# An antibody Fv against bacterial methylmalonyl-CoA mutase

The target is a bacterial methylmalonyl-CoA mutase, possibly a single domain of it. All structures here are computed, and every effect on binding is inferred from the predicted interfaces, not measured.

Target sequence: MNSKKKIKVLIAKVGLDGHDRGARVISQMLRDKGMEVVYTGTLQTPHTVVKTAEEEDVDVIGLSFLAGGHITHTKSIIDLLNEKKLDDILIILGGVIPKQDIPILKELGVSEVFRADSGIESIVKHIHDYT

Starting design: VH: DVQLQESGPSLVKPSQTLSLTCSVTGDVSLVEFLSWIRKFPGNRLEYMGYVIEEDRTAYNPSLKSRISITRDTSKNQYYLDLNSVTTEDTATYYCANLELSYWGQGTLVTVSA VL: DIVLTQSPATLSVTPGNSVSLSCRASQSVHDRLHWYQQKSHESPRLLIKYANELQSGIPSRFSGSGSGTDFTLSINSVETEDFGMYFCQQIKRMPKTFGGGTKLEIK

A model of the two together, with the target as the first chain:
């Protein structure tokens, strides 16, 4: 529908993980593919992620997890988005996510989980197909 | 292999609270999080809600003021409370894992004066 | 709520023939659609997840197709144990909703 408008993606790392090289690389690769990317940095909370997503009017939230918390924090973000009636924002996850948790995350409202062996092209295609 | 089994009263009076227990036995690691579903007379299924880690829940909005889903992980038990029942709450109640790939056998609860 | 409309309500078939069951969503659910079977006096059984992924342990005569608003469950060469109720379910939005069901019965 809005394929002519530049897709705006929020990339965030939630929790206490300070490692952000992968998130910075993904952010740049998405920019190279024509997307507008807001990278919030590390140490975000569900509340700051949702606040930024609202303020920046994003189409997509990409959450990066390397040290767990992916179920709990994702649920919190989804609940906050629902409370603000921002439930049309596409939610994708990446990083180190156990395979058995992928179906659980999808049942909670995650569109797709991209594990470490995913290429940038699959992420871009998914964003285009679902926005 | 994992087993889910619902237990509780088969008859509840209007205005009372319907309380059910789901017990998980066998390989309990296959059921981390739990859903409640009910089937009305006439084969209509309704998703009631779920509970996941840290006791986080989501409820069907049609039930949100009346429903509570809780758990006791030390007992591998999950609980459904539905307040202020009417005859329209007569149904077979099921517990199932979040992905709905493992289901209990179901328990019929009749709400009648 | 996303409404799922299943058709036909009842489908009569002679064992050995193939059938298709329809589920139509009131708005796009992308591929967030599951199919369940429920036989008399049994609990529902997950058959197909995410529109087209066959659940482990389900015979290969079952398949699913579709995306968006139109979905199909196909049973190739129906066997006598296949008779019963079939439900679709969307998981795109809470509340997760089920279709009204299709009864598959012997002709």
């Amino acid at each position: 529908m809005n394929s002519k408008k530049k897709i705006k993606v929020l990339i965030a790392k939630v929790g206490l993980d300070g490692h952000d090289r992968g998130a910075r690389v993904i952010s740049q690769m998405l920019r190279d593919k024509g997307m507008e990317v807001v990278y919030t940095g590390t140490l975000q909370t569900p509340h700051t992620v949702v606040k930024t997503a609202e303020e920046e009017d994003v189409d997509v939230i990409g959450l990066s997890f390397l040290a767990g918390g992916h179920i709990t924090h994702t649920k919190s973000i989804i609940d906050l988005l629902n409370e603000k009636k921002l439930d049309d924002i596409l939610i994708i996850l990446g990083g180190v996510i156990p395979k058995q948790d992928i179906p659980i995350l999808k049942e909670l409202g995650v569109s797709e989980v991209f594990r470490a062996d995913s290429g940038i092209e699959s992420i871009v295609k998914h964003i285009h197909d679902y926005t | 292999d994992v087993q889910l089994q619902e237990s509780g009263p088969s008859l509840v009076k209007p205005s009372q609270t319907l309380s059910l227990t789901c017990s998980v036995t066998g390989d309990v690691s296959l059921v981390e999080f739990l859903s409640w579903i009910r089937k009305f007379p006439g084969n209509r299924l309704e998703y009631m809600g779920y509970v996941i880690e840290e006791d986080r829940t989501a409820y069907n909005p049609s039930l949100k003021s009346r429903i509570s889903i809780t758990r006791d992980t030390s007992k591998n038990q999950y609980y459904l409370d539905l307040n202020s029942v009417t005859t329209e709450d007569t149904a077979t109640y099921y517990c199932a894992n979040l992905e709905l790939s493992y289901w209990g056998q179901g328990t019929l609860v009749t709400v009648s004066a | 709520d996303i409404v799922l409309t299943q058709s036909p309500a009842t489908l009569s078939v002679t064992p050995g023939n193939s059938v298709s069951l329809s589920c139509r969503a009131s708005q796009s659910v992308h591929d967030r659609l599951h199919w369940y079977q429920q036989k008399s006096h049994e609990s529902p059984r997950l058959l197909i997840k995410y529109a087209n992924e066959l659940q482990s342990g389900i015979p290969s005569r079952f398949s699913g197709s579709g995306s968006g608003t139109d979905f199909t469950l196909s049973i190739n060469s129906v066997e006598t144990e296949d008779f019963g109720m079939y439900f679709c379910q969307q998981i795109k939005r809470m509340p997760k909703t089920f279709g009204g069901g299709t009864k598959l019965e012997i002709k």

Heavy- and light-chain residues carry the prefixes H: and L:, numbered sequentially along each chain; target residues have no prefix.

The heavy chain lies across two helical stretches, with H:Phe33 against Ile71 and Ile104, and H:Tyr50 and H:Ile52 against Lys75 and Leu108. The light chain surrounds Glu107 with L:His34, L:Ile91 and L:Lys96, and reaches the loop residues Asp87 and Asp88. Each step mutates the baseline, the best design so far, and is compared with it.

## 1. H:R56Q and L:R93K

H:Arg56, in CDR-H2, rests on Lys75 and hydrogen-bonds to Ser76; L:Arg93, in CDR-L3, forms salt bridges with Asp87 and Asp88. The pair of mutations is favored by the calculation and becomes the baseline.

H:Gln56 keeps the old contacts and adds packing and a hydrogen bond to the backbone at Thr72, while L:Lys93 preserves the salt bridges. Removing a positive charge beside Lys75 may help, but neither mutation is tested alone.

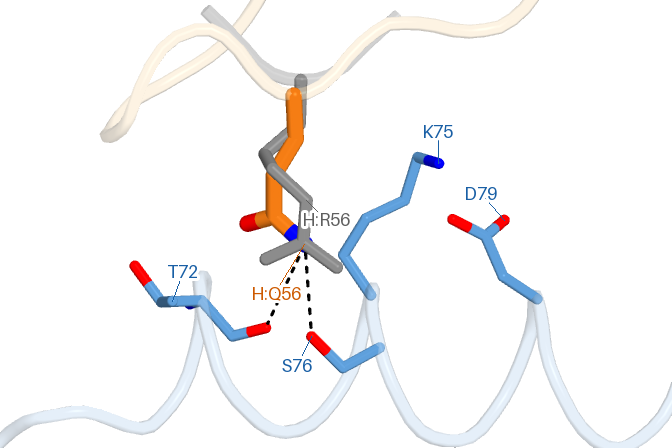
H:R56Q beside Thr72, Lys75, Ser76 and Asp79, with the old side chain gray, the new one orange and target residues blue. Only one of the repeated predictions is pictured each time, with dashes for its possible hydrogen bonds; the text follows the consensus of the predictions, so the two can differ.

## 2. H:L98K

H:Leu98, in CDR-H3, packs against Ile104 and Glu107. Lysine brings a large predicted loss.

It lies against Pro103 and Ile104 without forming a salt bridge to Glu107, and H:Phe33 slips off Ile71 and Ile104. A charge is probably costly in this largely nonpolar spot.

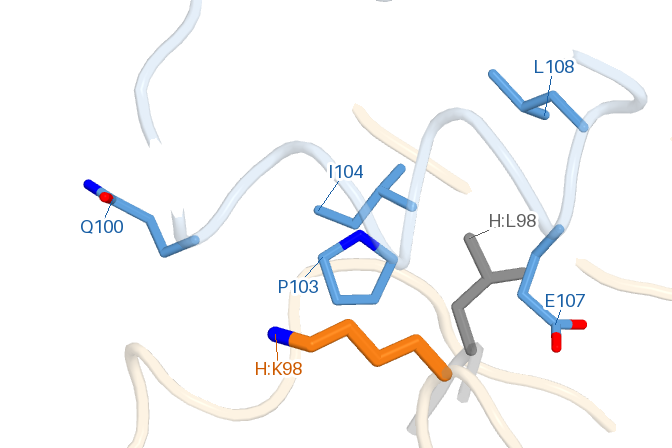
H:L98K with Gln100, Pro103, Ile104, Glu107 and Leu108.

## 3. H:E32R

H:Glu32, in CDR-H1, sits near the similarly charged Asp101. Reversing its charge is predicted to strengthen binding, and the mutation is carried forward.

H:Arg32 forms a salt bridge with Asp101 and leans on Ile104, apparently turning repulsion into attraction.

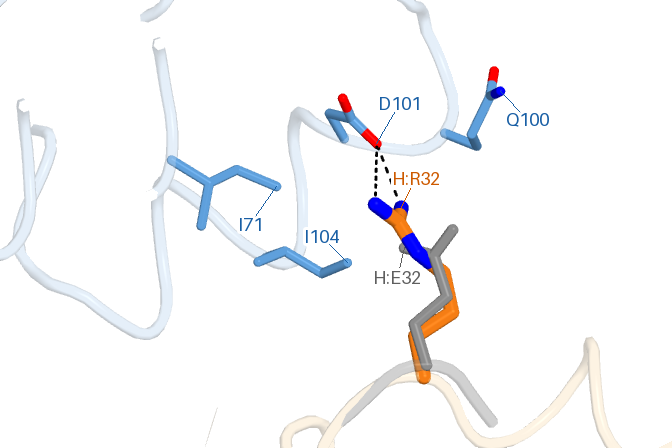
H:E32R with Ile71, Gln100, Asp101 and Ile104.

## 4. H:I52W

H:Ile52, in CDR-H2, contacts Lys75 and Leu108. With tryptophan, the modelled interaction gets weaker.

The indole trades Leu108 for Ile71 and Thr72, and neighboring H:Glu53 loses its hold on those residues. The larger ring seems to crowd out a useful polar contact.

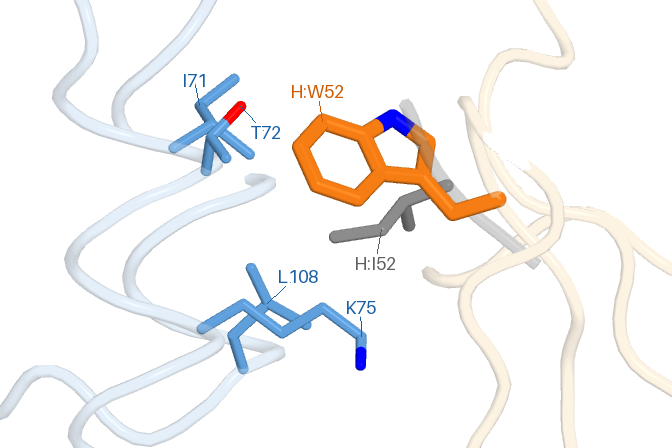
H:I52W with Ile71, Thr72, Lys75 and Leu108.

## 5. H­istidine to asparagine: L:H30N

L:His30, in CDR-L1, rests against Tyr130. Asparagine leaves predicted binding about the same, and the baseline stands.

The amide also meets Tyr130, suggesting that this contact does not need a ring.

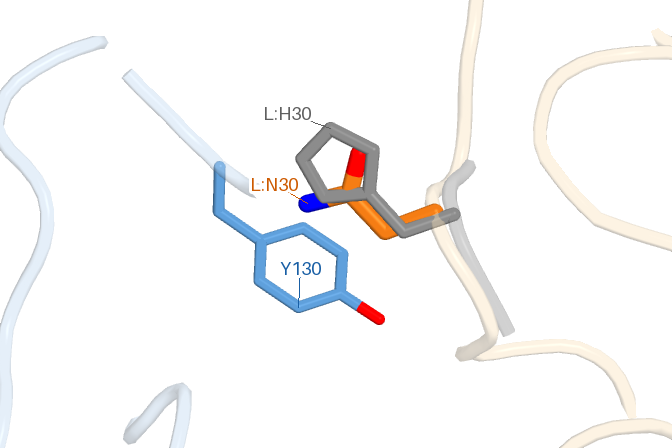
L:H30N beside Tyr130.

## 6. H:S101G and L:R32A

H:Ser101, in CDR-H3, has no lasting contact with the target. L:Arg32, in CDR-L1, lies against the like-charged Lys106 and hydrogen-bonds to the Ser111 backbone. Together the mutations are predicted to destabilize the complex.

Neither new residue engages the target. The arginine's contacts may outweigh its repulsion from Lys106, although glycine could also loosen CDR-H3.

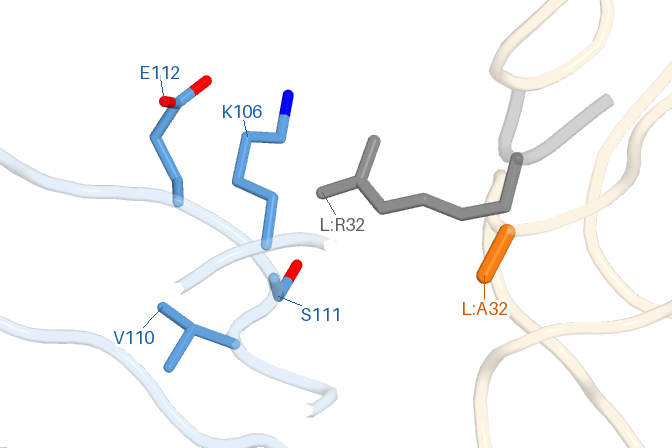
L:R32A with Lys106, Val110, Ser111 and Glu112.

## 7. H:E53T and H:Q56R

In CDR-H2, H:Glu53 packs on Ile71 and Thr72 and hydrogen-bonds to the latter's side chain and backbone. H:Gln56 spans Thr72, Lys75 and Ser76. The calculation disfavors this combination.

H:Thr53 only grazes the helix, while H:Arg56 gives up Thr72 and gains a salt bridge to Asp79. That bridge apparently cannot repay the lost grip on Thr72.

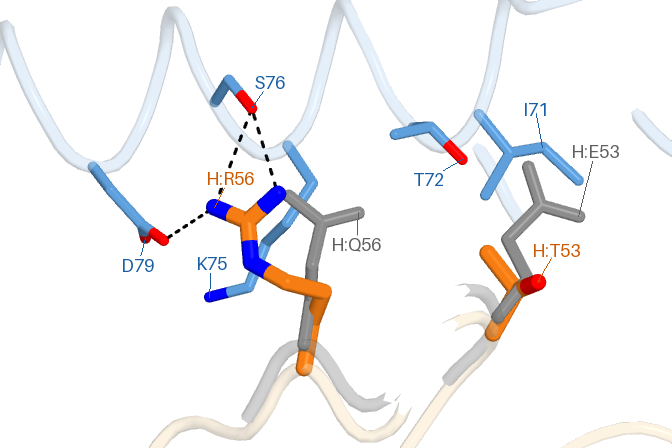
H:Q56R and H:E53T with Ile71, Thr72, Lys75, Ser76 and Asp79.

## 8. L:I91Y and L:K93L

In CDR-L3, L:Ile91 touches Glu107, and L:Lys93 pairs with Asp87 and Asp88. These mutations are predicted to weaken binding greatly.

L:Tyr91 contacts Lys106 and Glu107; L:Leu93 touches Asp87 but cannot form salt bridges. Leaving the acidic loop without its positive partner is a plausible cause, though tyrosine's bulk may contribute.

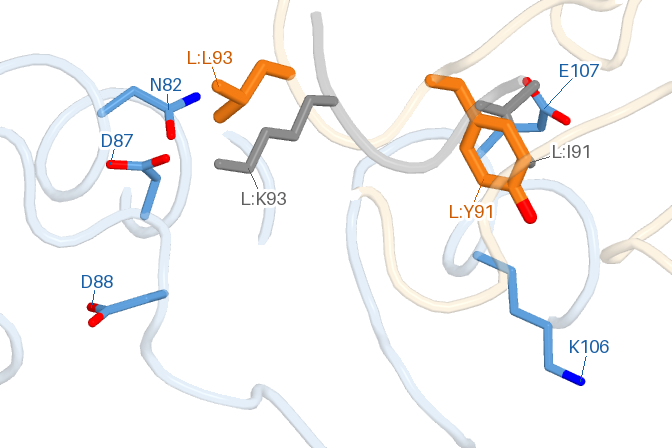
L:I91Y and L:K93L with Asn82, Asp87, Asp88, Lys106 and Glu107.

## 9. H:Q56T and H:L98W

H:Gln56 hydrogen-bonds to Thr72 and Ser76 and packs on Lys75, while H:Leu98 lies against Ile104 and Glu107. The modelled interaction becomes much weaker.

H:Thr56 retains only Lys75, H:Trp98 merely brushes Pro103, and H:Phe33 and H:Glu53 leave Ile71. Threonine may be too short and tryptophan too large, but their effects cannot be separated.

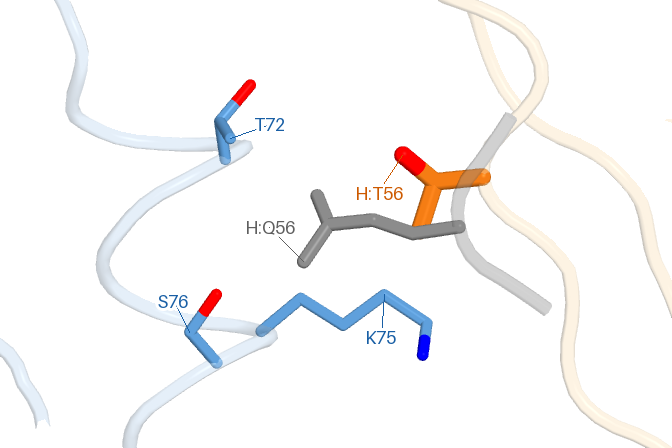
H:Q56T with Thr72, Lys75 and Ser76.

## 10. H:E53I and L:K96R

H:Glu53 touches Ile71 and hydrogen-bonds to Thr72. L:Lys96, in CDR-L3, holds Glu107 through a salt bridge and a hydrogen bond to its backbone. The result is a predicted loss.

L:Arg96 reproduces the lysine's contacts, whereas H:Ile53 packs on Ile71 and Thr72 without hydrogen bonding. The missing polar group is the visible suspect, but arginine may share the cost.

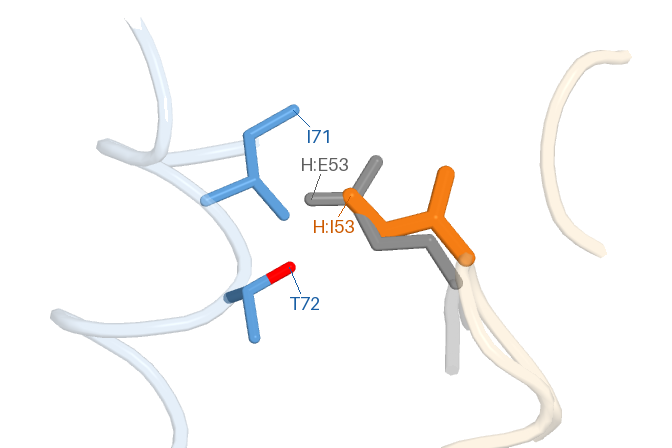
H:E53I with Ile71 and Thr72.

## 11. L:Y50M and L:K96R

L:Tyr50, in CDR-L2, packs against Lys106, and L:Lys96 pairs with Glu107. This pair is disfavored by the calculation.

Both new residues keep the same partners, so the contacts do not explain the result. L:K96R is common to this step and the previous one, but is never tested alone.

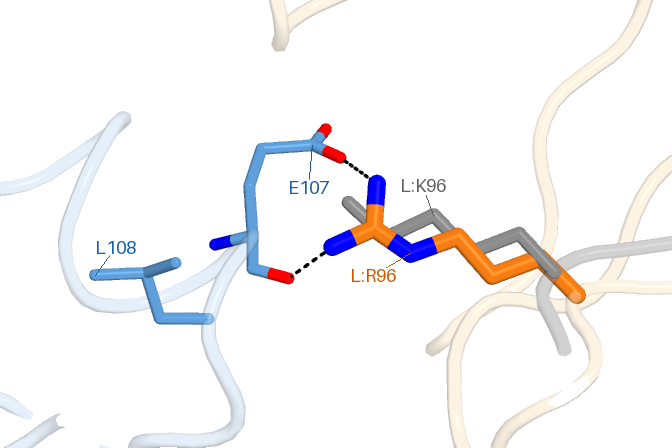
L:K96R with Glu107 and Leu108.

## 12. H:F33Y

H:Phe33, in CDR-H1, covers Ile71 and Ile104. The calculation is essentially indifferent to tyrosine, and phenylalanine stays.

The ring meets the same isoleucines, and the added hydroxyl finds no hydrogen-bond partner on the target. The aromatic surface is probably what matters.

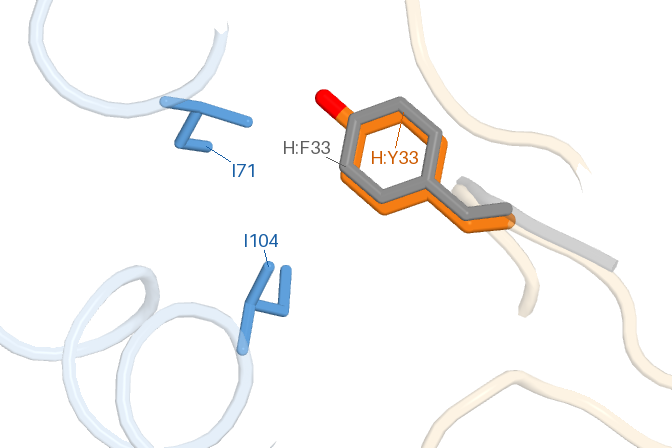
H:F33Y with Ile71 and Ile104.

## 13. H:E54Q and H:L98P

H:Glu54, in CDR-H2, touches Thr72; H:Leu98 contacts Ile104 and Glu107. The mutations are predicted to weaken binding.

H:Gln54 gains a hydrogen bond to Thr72, but H:Glu53 loses its own, and H:Pro98 is out of contact. As in the other variants lacking H:Leu98, H:Phe33 leaves Ile71, suggesting that the leucine helps seat the heavy chain.

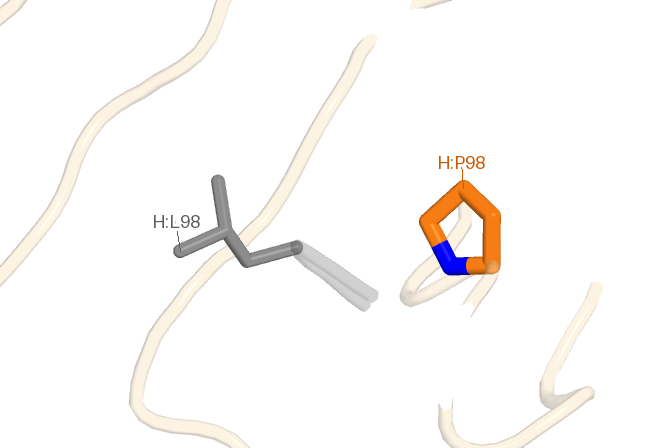
H:L98P, with the old binder laid onto the new pose and no target residue close enough to be drawn.

## 14. L:K92R

L:Lys92, in CDR-L3, makes no persistent target contact. Arginine produces no clear predicted gain or loss, so the baseline is unchanged.

L:Arg92 does form a salt bridge with Asp88. It may add little because L:Lys93 already pairs with that carboxylate.

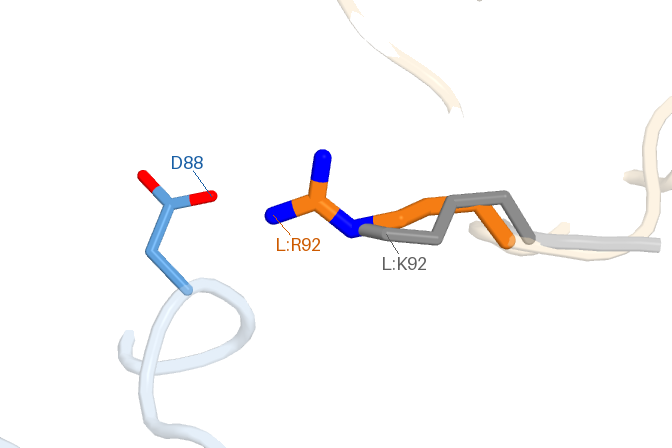
L:K92R beside Asp88.

## 15. H:Q56M and L:K92R

H:Gln56 packs on Thr72 and Lys75 and hydrogen-bonds to Thr72 and Ser76, while L:Lys92 stays clear of the target. Together the mutations are predicted to stabilize the complex, and both enter the baseline.

H:Met56 lies along Thr72, Lys75 and Ser76 without hydrogen bonds, and L:Arg92 only skims Asp88. Since L:K92R alone was neutral, methionine is the likely source of the gain. Its flexible, nonpolar chain may fit the helix while shedding water more cheaply than an amide.

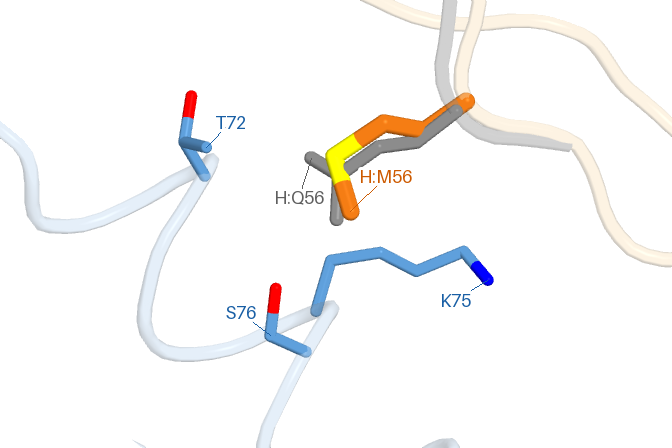
H:Q56M with Thr72, Lys75 and Ser76.

## 16. H:E53Q

H:Glu53 packs on Ile71 and hydrogen-bonds to the side chain and backbone of Thr72. With glutamine the modelled interaction is about as strong, and glutamate is retained.

H:Gln53 keeps Ile71 and the side-chain hydrogen bond. The backbone bond disappears, while H:Glu54 gains a hydrogen bond to Thr72. Reach and polarity seem more important here than charge.

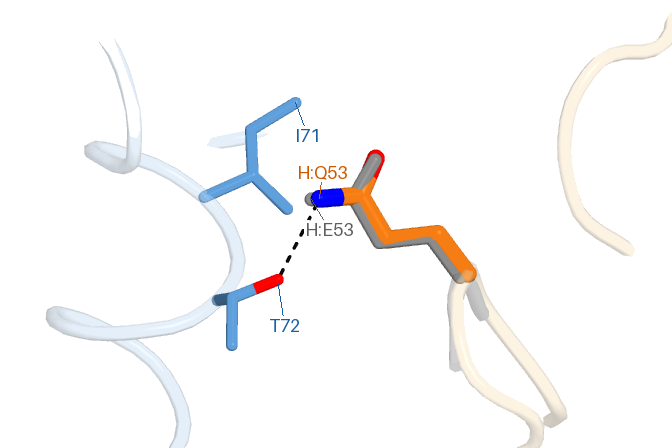
H:E53Q with Ile71 and Thr72.

## The final design and what the target wants

The best design comes from step 15 and differs from the start by H:E32R, H:R56M, L:K92R and L:R93K. Its interface is confidently modelled, and its predicted gain over the start is large.

Final design: VH: DVQLQESGPSLVKPSQTLSLTCSVTGDVSLVRFLSWIRKFPGNRLEYMGYVIEEDMTAYNPSLKSRISITRDTSKNQYYLDLNSVTTEDTATYYCANLELSYWGQGTLVTVSA VL: DIVLTQSPATLSVTPGNSVSLSCRASQSVHDRLHWYQQKSHESPRLLIKYANELQSGIPSRFSGSGSGTDFTLSINSVETEDFGMYFCQQIRKMPKTFGGGTKLEIK

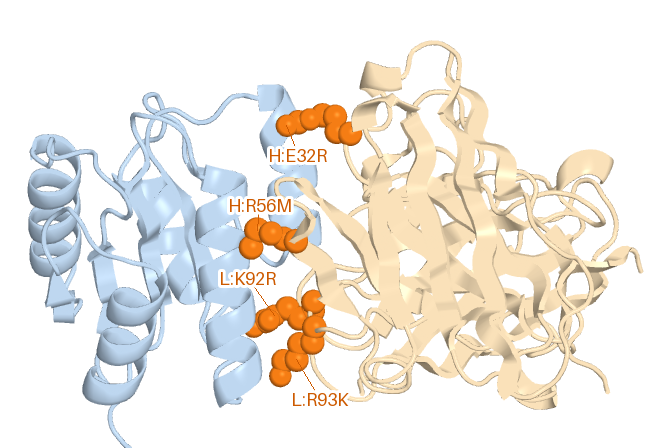
The whole final complex, with the target pale blue, the binder pale orange and side chains that differ from the start as orange spheres.

The predictions favor well-fitted nonpolar side chains over the helices: phenylalanine or tyrosine at H:33 for Ile71 and Ile104, leucine at H:98 for Ile104, and isoleucine at H:52, beside H:Tyr50, for Lys75 and Leu108. Methionine suits H:56, while H:53 appears to need a long polar side chain that reaches Thr72.

They also favor positive partners for the target's carboxylates, most clearly arginine at H:32 for Asp101. The best design keeps L:Lys93 at Asp87 and Asp88, L:Lys96 at Glu107, L:Arg32 at Ser111 and L:Tyr50 at Lys106, although these positions are probed only in pairs. L:30 and L:92 tolerate the mutations tried.

The calculations argue against charge at H:98, extra bulk at H:52, and combinations that give up H:Leu98, the Thr72 hydrogen bonds of H:53, or the charge at L:93. An added salt bridge does not by itself assure a predicted gain; the clearest benefit comes where it replaces a repulsion.